Tuning a minibinder against a DUF1963 domain-containing protein

The surface that our binder covered on its target, a DUF1963 domain-containing protein, was mostly loops, with aromatic side chains set among acidic and other polar ones. Every structure and outcome here was a computed prediction, and none was checked by experiment.

The target: MQIGAPRGIHMRYRFTSYHPAGDAEAAVTDGTRLGGLPHWLEEPQWPVDPYEDDLAPFMGQFRVPAADGDRMVYLFAIGFSGEHATVVQPGGQVTESFETRASATGPTELGQVHLLRVEEEIDFSHVEQNLEPVEDEDPDDREERLEEVLSERRKDAAGSIRMNQLGGPDVVPVWLQGDDLPGDGWQLVAQFDSYQLPFEVNFGDSGVGYLFLSPDHKTAEFFYQSC

The starting minibinder, 93 residues long: GRLEVKPGYAVIQINLRIKNAQVFLSEELKKDKELAKKLMKFLKENGVLSKGVDESTKEKVMKLFPEAKEIPSDNPDVILVEIPVEEIKRKLR

Co-folded model of the target and the binder:
Amino acid sequence: MQIGAPRGIHMRYRFTSYHPAGDAEAAVTDGTRLGGLPHWLEEPQWPVDPYEDDLAPFMGQFRVPAADGDRMVYLFAIGFSGEHATVVQPGGQVTESFETRASATGPTELGQVHLLRVEEEIDFSHVEQNLEPVEDEDPDDREERLEEVLSERRKDAAGSIRMNQLGGPDVVPVWLQGDDLPGDGWQLVAQFDSYQLPFEVNFGDSGVGYLFLSPDHKTAEFFYQSC
Amino acid sequence: GRLEVKPGYAVIQINLRIKNAQVFLSEELKKDKELAKKLMKFLKENGVLSKGVDESTKEKVMKLFPEAKEIPSDNPDVILVEIPVEEIKRKLR
């Protein structure tokens, strides 16, 4: 497990979206958000919907910390195909199959910017597996350590497999249908419950979308799973 | 999404809950962009890719593409119709 805090504890960063007061402040934000227009870190690279020959609607942007500098991952929807285009900046690329135009503005799924309110939780689905071993630990002491961690499990009572959450080095994706990592070293940027977004999406039947960043931080991939 | 589309086919997903449809293309059809564009335009013009789709949309697809077949879906609110790429080519090229 290459993801995780030094303590071996995995986390969840659930989010809800909200439209902030003061539209001018929302319009200038260069952070993670849904809607509005992209805050381009480099020359704009707006993907073209290959079936409409028109700019694809913008969904949101996600700022991802990295040792070599933050990346912004931009997400766009492709009309009726269920496909999505991603762009990564700085130094990144659009999803390989899509052309782009150097337009700073274009269509958007949500005209008013929505910021994310994040709640941090312990990911109890991995607690026992990730409880760091202590040499020569008395079984009673290990049981006590496990009980302290598991007491927080009851706060996460829903155990929902559909959720909005941000990724991170200590986050394991919550898969609707089963593990579908794009490859070794890919990291979750965010996952999206189609029922909990401020605009309508078709991720199939009650689907969850997953946005990943490549290990070299140059490309991203979006896909969804549905029931 | 990463729906598995059989090679040589396109699948139309009709979602009765949200009343819209999507088209899932096999890899070969994705690479034939001109044919894919014609298919999308044709489906839109014939009322398949619009808001307010319902169960009658399946029958529209089958009339437009007689070789199309409904395939199993695990969800009663979702209808899947599979269309051979060769039929799409004959109709739209």

At the outset, the binder's second strand lay against target Phe80, Asn202 and Tyr224, and its second helix covered target Tyr51. In each round, a script made mutations in the best binder so far, which we will call the incumbent.

Round 1. With valine in place of Gly1 and asparagine in place of Lys44, the binder ended up with far worse predicted binding. Gly1 had only grazed target Tyr224, but Lys44, on the second helix, had formed a salt bridge with target Glu52 and leaned on target Phe80. Short, neutral asparagine probably could not do both jobs, though the variant had no reliable pose to inspect.

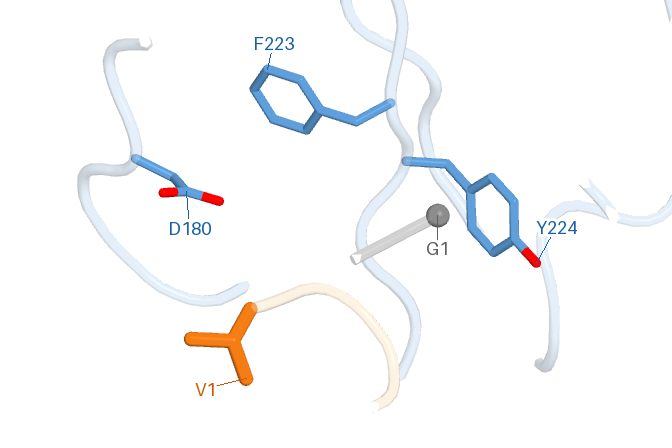
Valine in place of Gly1, overlaid on the earlier pose near target Asp180, Phe223 and Tyr224, with the old residue gray, the new orange and the target's blue. Each close-up shows one of several predicted models, with close polar atoms joined by dashes; only those that persist from model to model count as bonds in the text.

Round 2. When the binder took on glutamate in place of Gln13 and glycine in place of Val23, its modelled engagement was severely impaired. Position 13, on the first strand, lost its hydrogen bond to target Asn202. Gly23 kept the backbone hydrogen bond to target Phe80, but flexible glycine may have loosened the second strand, and glutamate may have suited this acidic surface poorly.

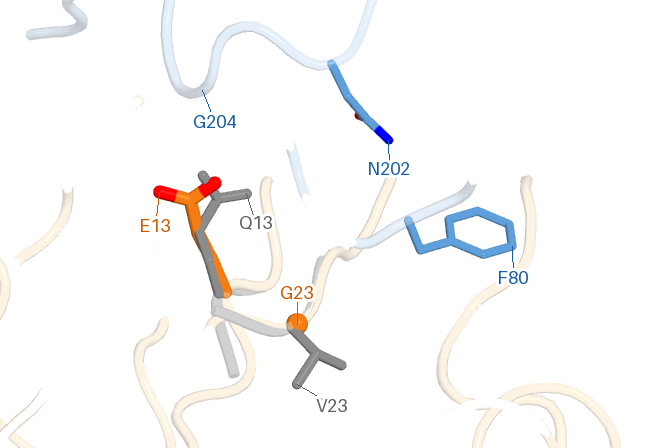
Glutamate in place of Gln13 and glycine in place of Val23, with target Phe80, Asn202 and Gly204.

Round 3. Per the model, alanine in place of Gln22 and histidine in place of Phe24 probably lowered affinity. From the second strand, Gln22 had hydrogen-bonded to target Gly82, Asn202 and Tyr224, while Phe24 had rested against that same tyrosine. Both replacements made only glancing contact, and alanine had neither glutamine's reach nor its amide. The starting design remained the incumbent.

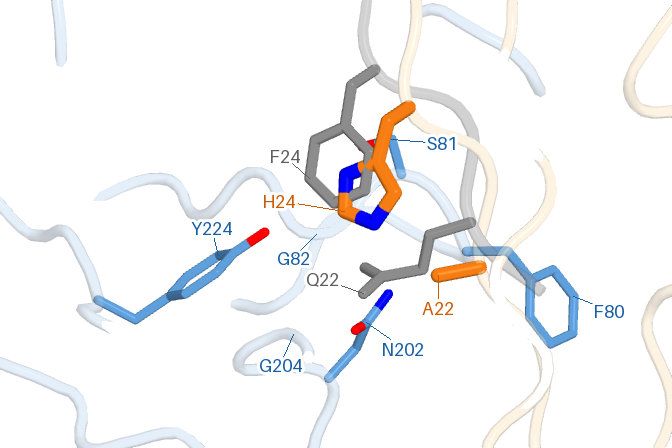
Alanine in place of Gln22 and histidine in place of Phe24, with target Phe80, Asn202 and Tyr224.

Round 4. With alanine in place of Val23 and serine in place of Asn75, affinity was estimated to be higher than the incumbent's, and both were carried forward. Ala23 kept the backbone bond to target Phe80, and Ser75, in a loop, still hydrogen-bonded to target Asp205, so the local contacts did not explain the gain. Elsewhere, binder Asn15 gained a hydrogen bond to target Asn202 and binder Lys30 a salt bridge with target Glu83, although binder Asp77 came near the like-charged target Asp205.

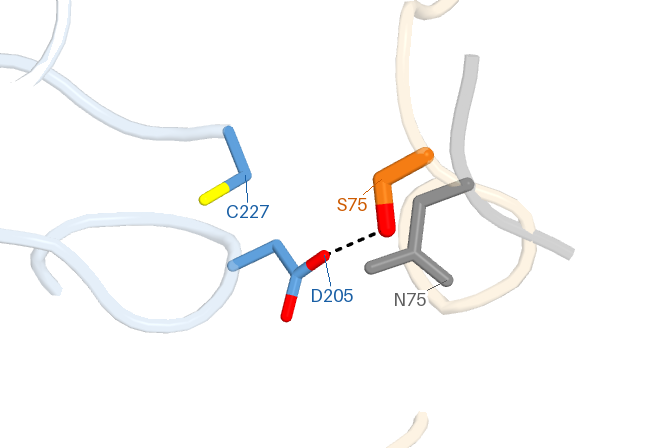
Serine in place of Asn75, with target Asp205 and Cys227.

Round 5. As for glutamine in place of Lys30 and glutamate in place of Lys44, predicted binding ended up far worse, with no dependable pose. These lysines, on the first and second helices, had paired with target Glu83 and Glu52 respectively. Neutralizing one and reversing the other plausibly traded attraction for repulsion.

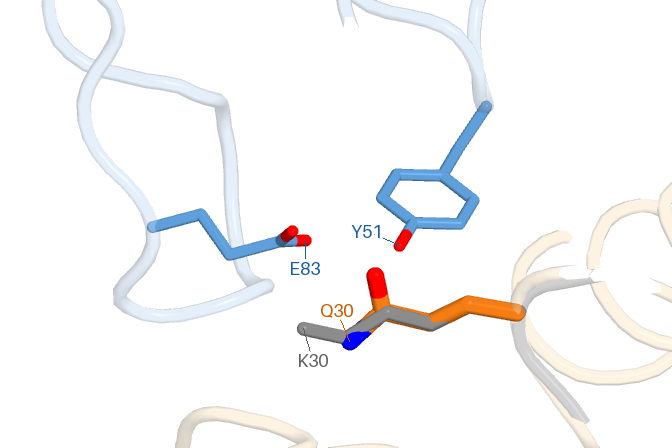
Glutamine in place of Lys30, overlaid on the earlier pose near target Tyr51 and Glu83.

Round 6. Once the binder took on serine in place of Asn20 and tyrosine in place of Lys44, its expected engagement was greatly impaired, and it could not be placed with confidence. Asn20, on the second strand, had hydrogen-bonded to target Asn202. Serine may have fallen short of that partner, and tyrosine offered no positive charge to target Glu52.

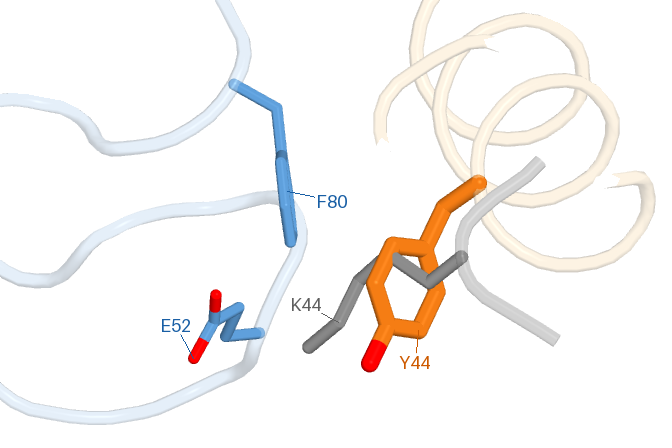
Tyrosine in place of Lys44, with target Glu52 and Phe80.

Round 7. According to the model, tryptophan in place of Arg17 and threonine in place of Lys51, both in loops, probably lowered affinity sharply. Arg17 had lain against target Tyr195 and hydrogen-bonded to it, whereas Lys51 had merely brushed target Glu200. No trustworthy pose emerged, leaving tryptophan's bulk and the loss of positive charge as possible reasons.

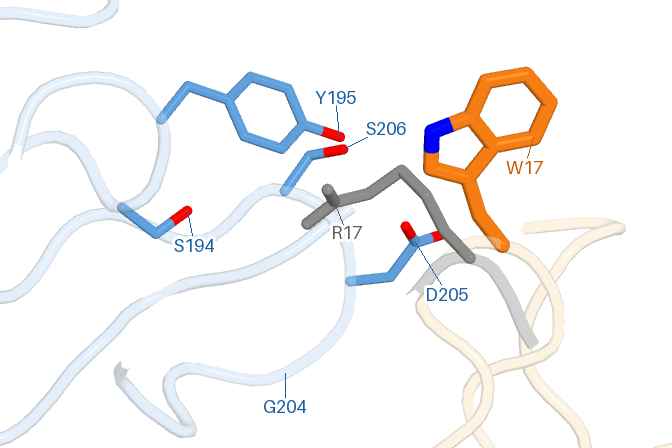
Tryptophan in place of Arg17, with target Tyr195, Asp205 and Ser206.

Round 8. The variant with valine in place of Ile18 and serine in place of Ala21 had a higher estimated affinity than the incumbent, and succeeded it. Loop residue Val18 rested on target Asn202 as isoleucine had, and Ser21, on the second strand, hardly met the target. The backbone of binder Asn20 gained a hydrogen bond to target Asn202, so the mutations may have helped by settling the chain between them.

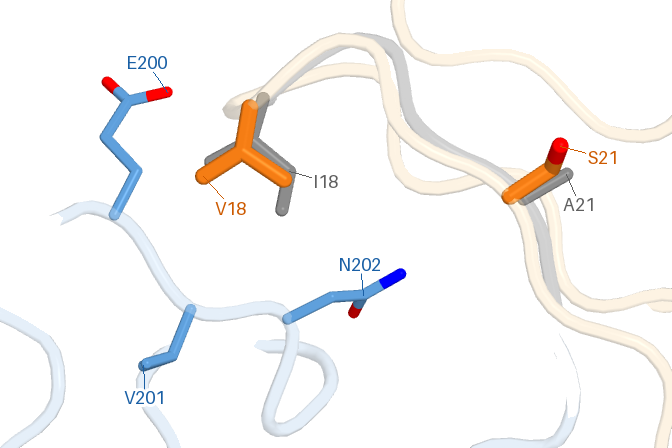
Valine in place of Ile18 and serine in place of Ala21, with target Glu200, Val201 and Asn202.

Round 9. With leucine in place of Phe24 and asparagine in place of Asp77, the binder ended up binding better in the prediction and became the incumbent. Leu24 gave up the packing against target Tyr224, while neutral Asn77 removed a loop charge beside target Asp205, plausibly easing repulsion. Binder Asn15 also shifted from target Asn202 to target Gly204 and Asp205, hydrogen-bonding to the aspartate's backbone. Neither mutation could be credited alone.

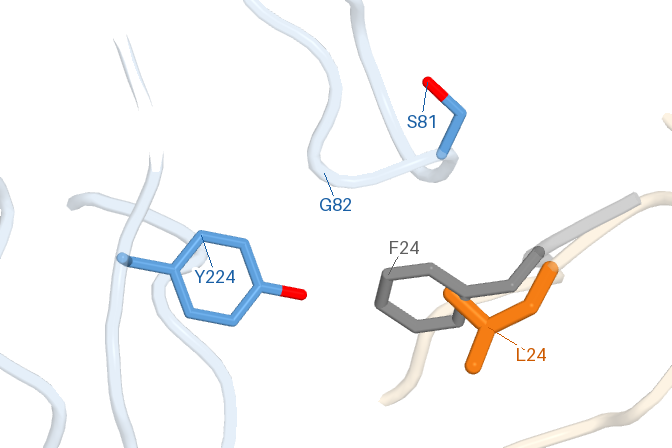
Leucine in place of Phe24, with target Ser81, Gly82 and Tyr224.

Round 10. When the binder took on methionine in place of Gln22 and phenylalanine in place of Leu24, its modelled engagement was roughly preserved, and the incumbent stayed. Met22 lost the hydrogen bond to target Tyr224 but nestled against target Phe80, Gly82 and Asn202, and Phe24 also met that glycine. Added packing may have offset the lost bond.

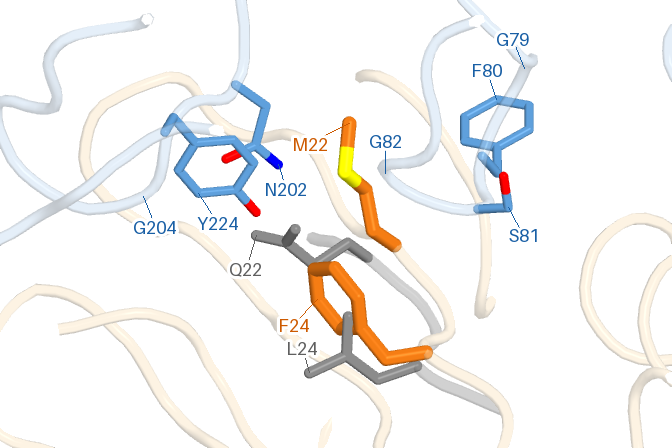
Methionine in place of Gln22 and phenylalanine in place of Leu24, with target Phe80, Gly82, Asn202 and Tyr224.

Round 11. Per the model, glycine in place of Asn15 and aspartate in place of Asn77 probably lowered affinity a great deal. Gly15, on the first strand, lost the hold on target Gly204 and Asp205. Asp77 brought negative charge back beside that aspartate, and binder Arg17 lost the salt bridge it had by then formed with it. Both mutations seemed to work against the same patch.

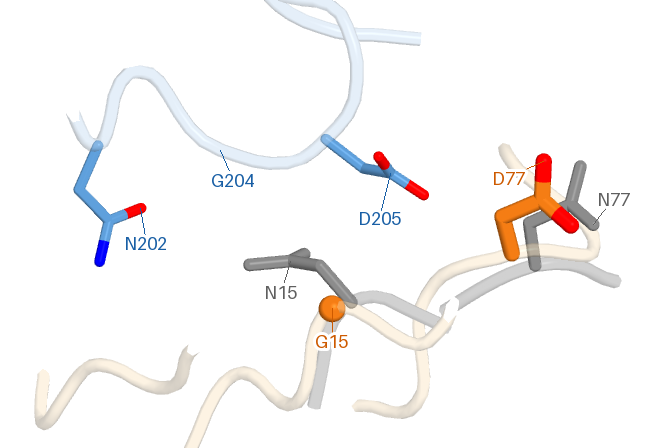
Glycine in place of Asn15 and aspartate in place of Asn77, with target Asn202, Gly204 and Asp205.

Round 12. For histidine in place of Arg17 and valine in place of Lys44, estimated affinity was lower than the incumbent's. His17 hydrogen-bonded to target Tyr195 and Val44 still touched target Phe80, but the salt bridges to target Asp205 and Glu52 were gone. Contact without complementary charge was apparently not enough.

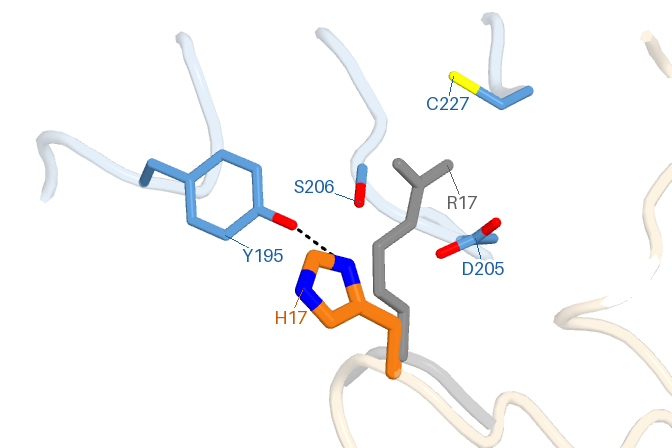
Histidine in place of Arg17, with target Tyr195, Asp205 and Ser206.

Round 13. As for histidine in place of Gln22 and asparagine in place of Lys30, computed binding ended up far worse. His22 looked well connected, hydrogen-bonding to target Asn202 and Tyr224. Asn30, however, exchanged the salt bridge with target Glu83 for a hydrogen bond to target Tyr51, and binder Ala36 and Met40 lost their packing against target Tyr51 and Phe80 respectively. Those losses may have outweighed the gains.

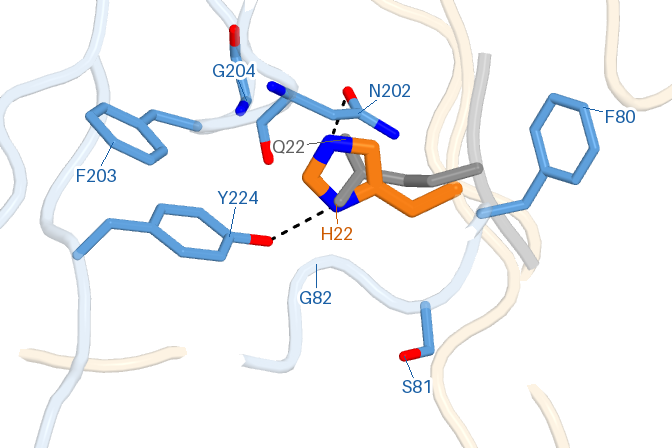
Histidine in place of Gln22, with target Gly82, Asn202 and Tyr224.

Round 14. Given asparagine in place of Gln22 and valine in place of Ala23, the binder's engagement was predicted to be impaired. The shorter amide hydrogen-bonded to target Asn202 but no longer to target Tyr224. Val23 kept the backbone bond to target Phe80, while binder Met40 slipped off that residue. Lost reach at position 22 or added bulk at 23 could have been responsible.

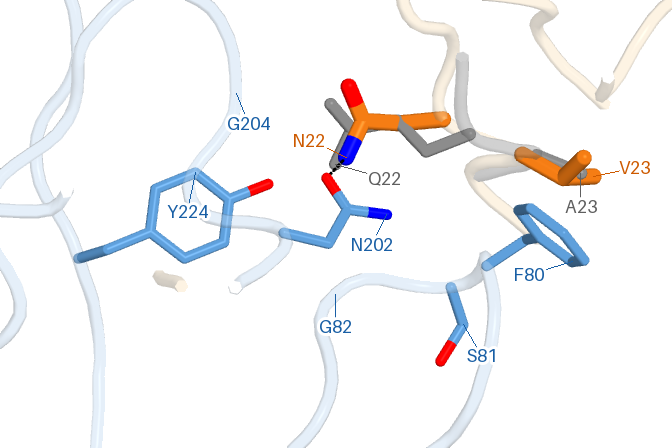
Asparagine in place of Gln22 and valine in place of Ala23, with target Phe80, Asn202 and Tyr224.

Round 15. By the model's estimate, serine in place of Asn15 and phenylalanine in place of Leu25 probably lowered affinity. Phe25, on the second strand, met target Tyr51 as leucine had. Ser15 bonded to target Asn202 instead of the backbone of target Asp205, and binder Arg17 stopped packing against that aspartate, suggesting a looser fit along this target loop.

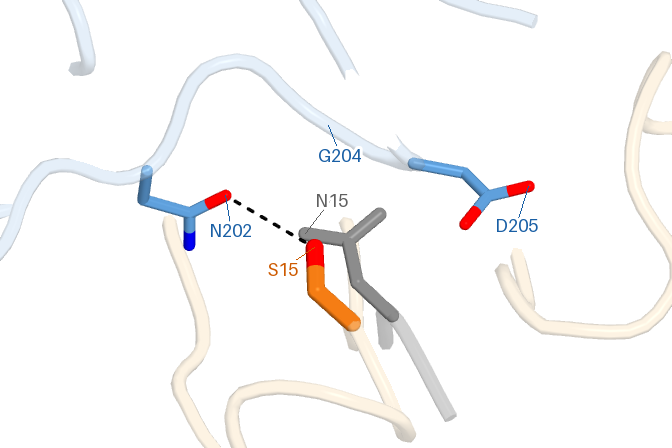
Serine in place of Asn15, with target Asn202, Gly204 and Asp205.

Round 16. The variant with alanine in place of Leu25 and arginine in place of Lys37 had an estimated affinity below the incumbent's. Ala25, presumably too small, lost contact with target Tyr51. On the second helix, Arg37 still met that tyrosine but lost lysine's packing against target Pro50 and its salt bridge with target Asp53. Keeping the charge had not kept the pairing.

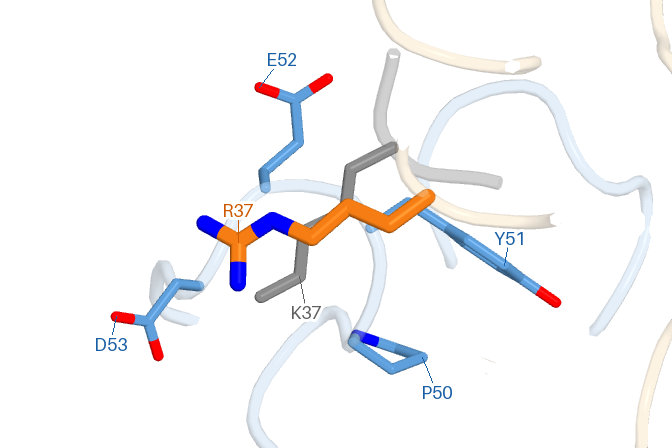
Arginine in place of Lys37, with target Pro50, Tyr51, Glu52 and Asp53.

The best design overall came from round 9 and carried Val18, Ser21, Ala23, Leu24, Ser75 and Asn77. Its interface was modelled with confidence, and its predicted binding was far better than the starting design's.

Its sequence: GRLEVKPGYAVIQINLRVKNSQALLSEELKKDKELAKKLMKFLKENGVLSKGVDESTKEKVMKLFPEAKEIPSDSPNVILVEIPVEEIKRKLR

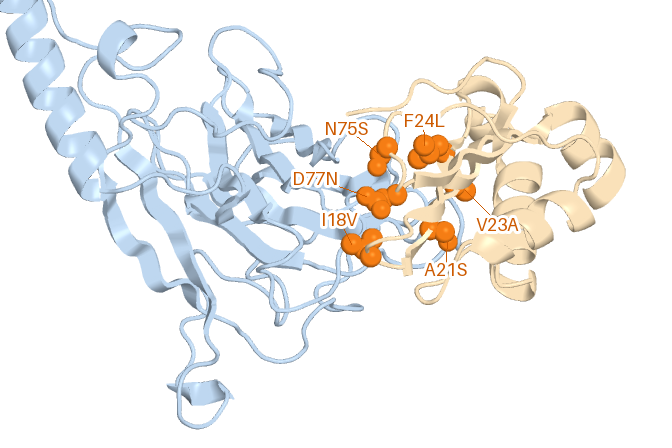
The whole final complex, with the target pale blue, the binder pale orange and the side chains that differ from the start as orange spheres.

So what did this target want? Bearing in mind that mutations always came in pairs, the predictions favored positive side chains facing its acids: binder Arg17, Lys30, Lys37 and Lys44 against target Asp205, Glu83, Asp53 and Glu52 respectively. The favored design also covered target Tyr51 and Phe80 with a nonpolar patch of binder Leu25, Ala36, Met40 and Leu49.

Along the binder's strands, the predictions favored asparagine at 15, a long side chain such as glutamine or methionine at 22, and alanine at 23, whose backbone bonded to target Phe80. They argued against removing those positive charges, shortening the side chains at 22 or 25, putting glycine at 15 or 23, and placing an acid at 77, beside target Asp205.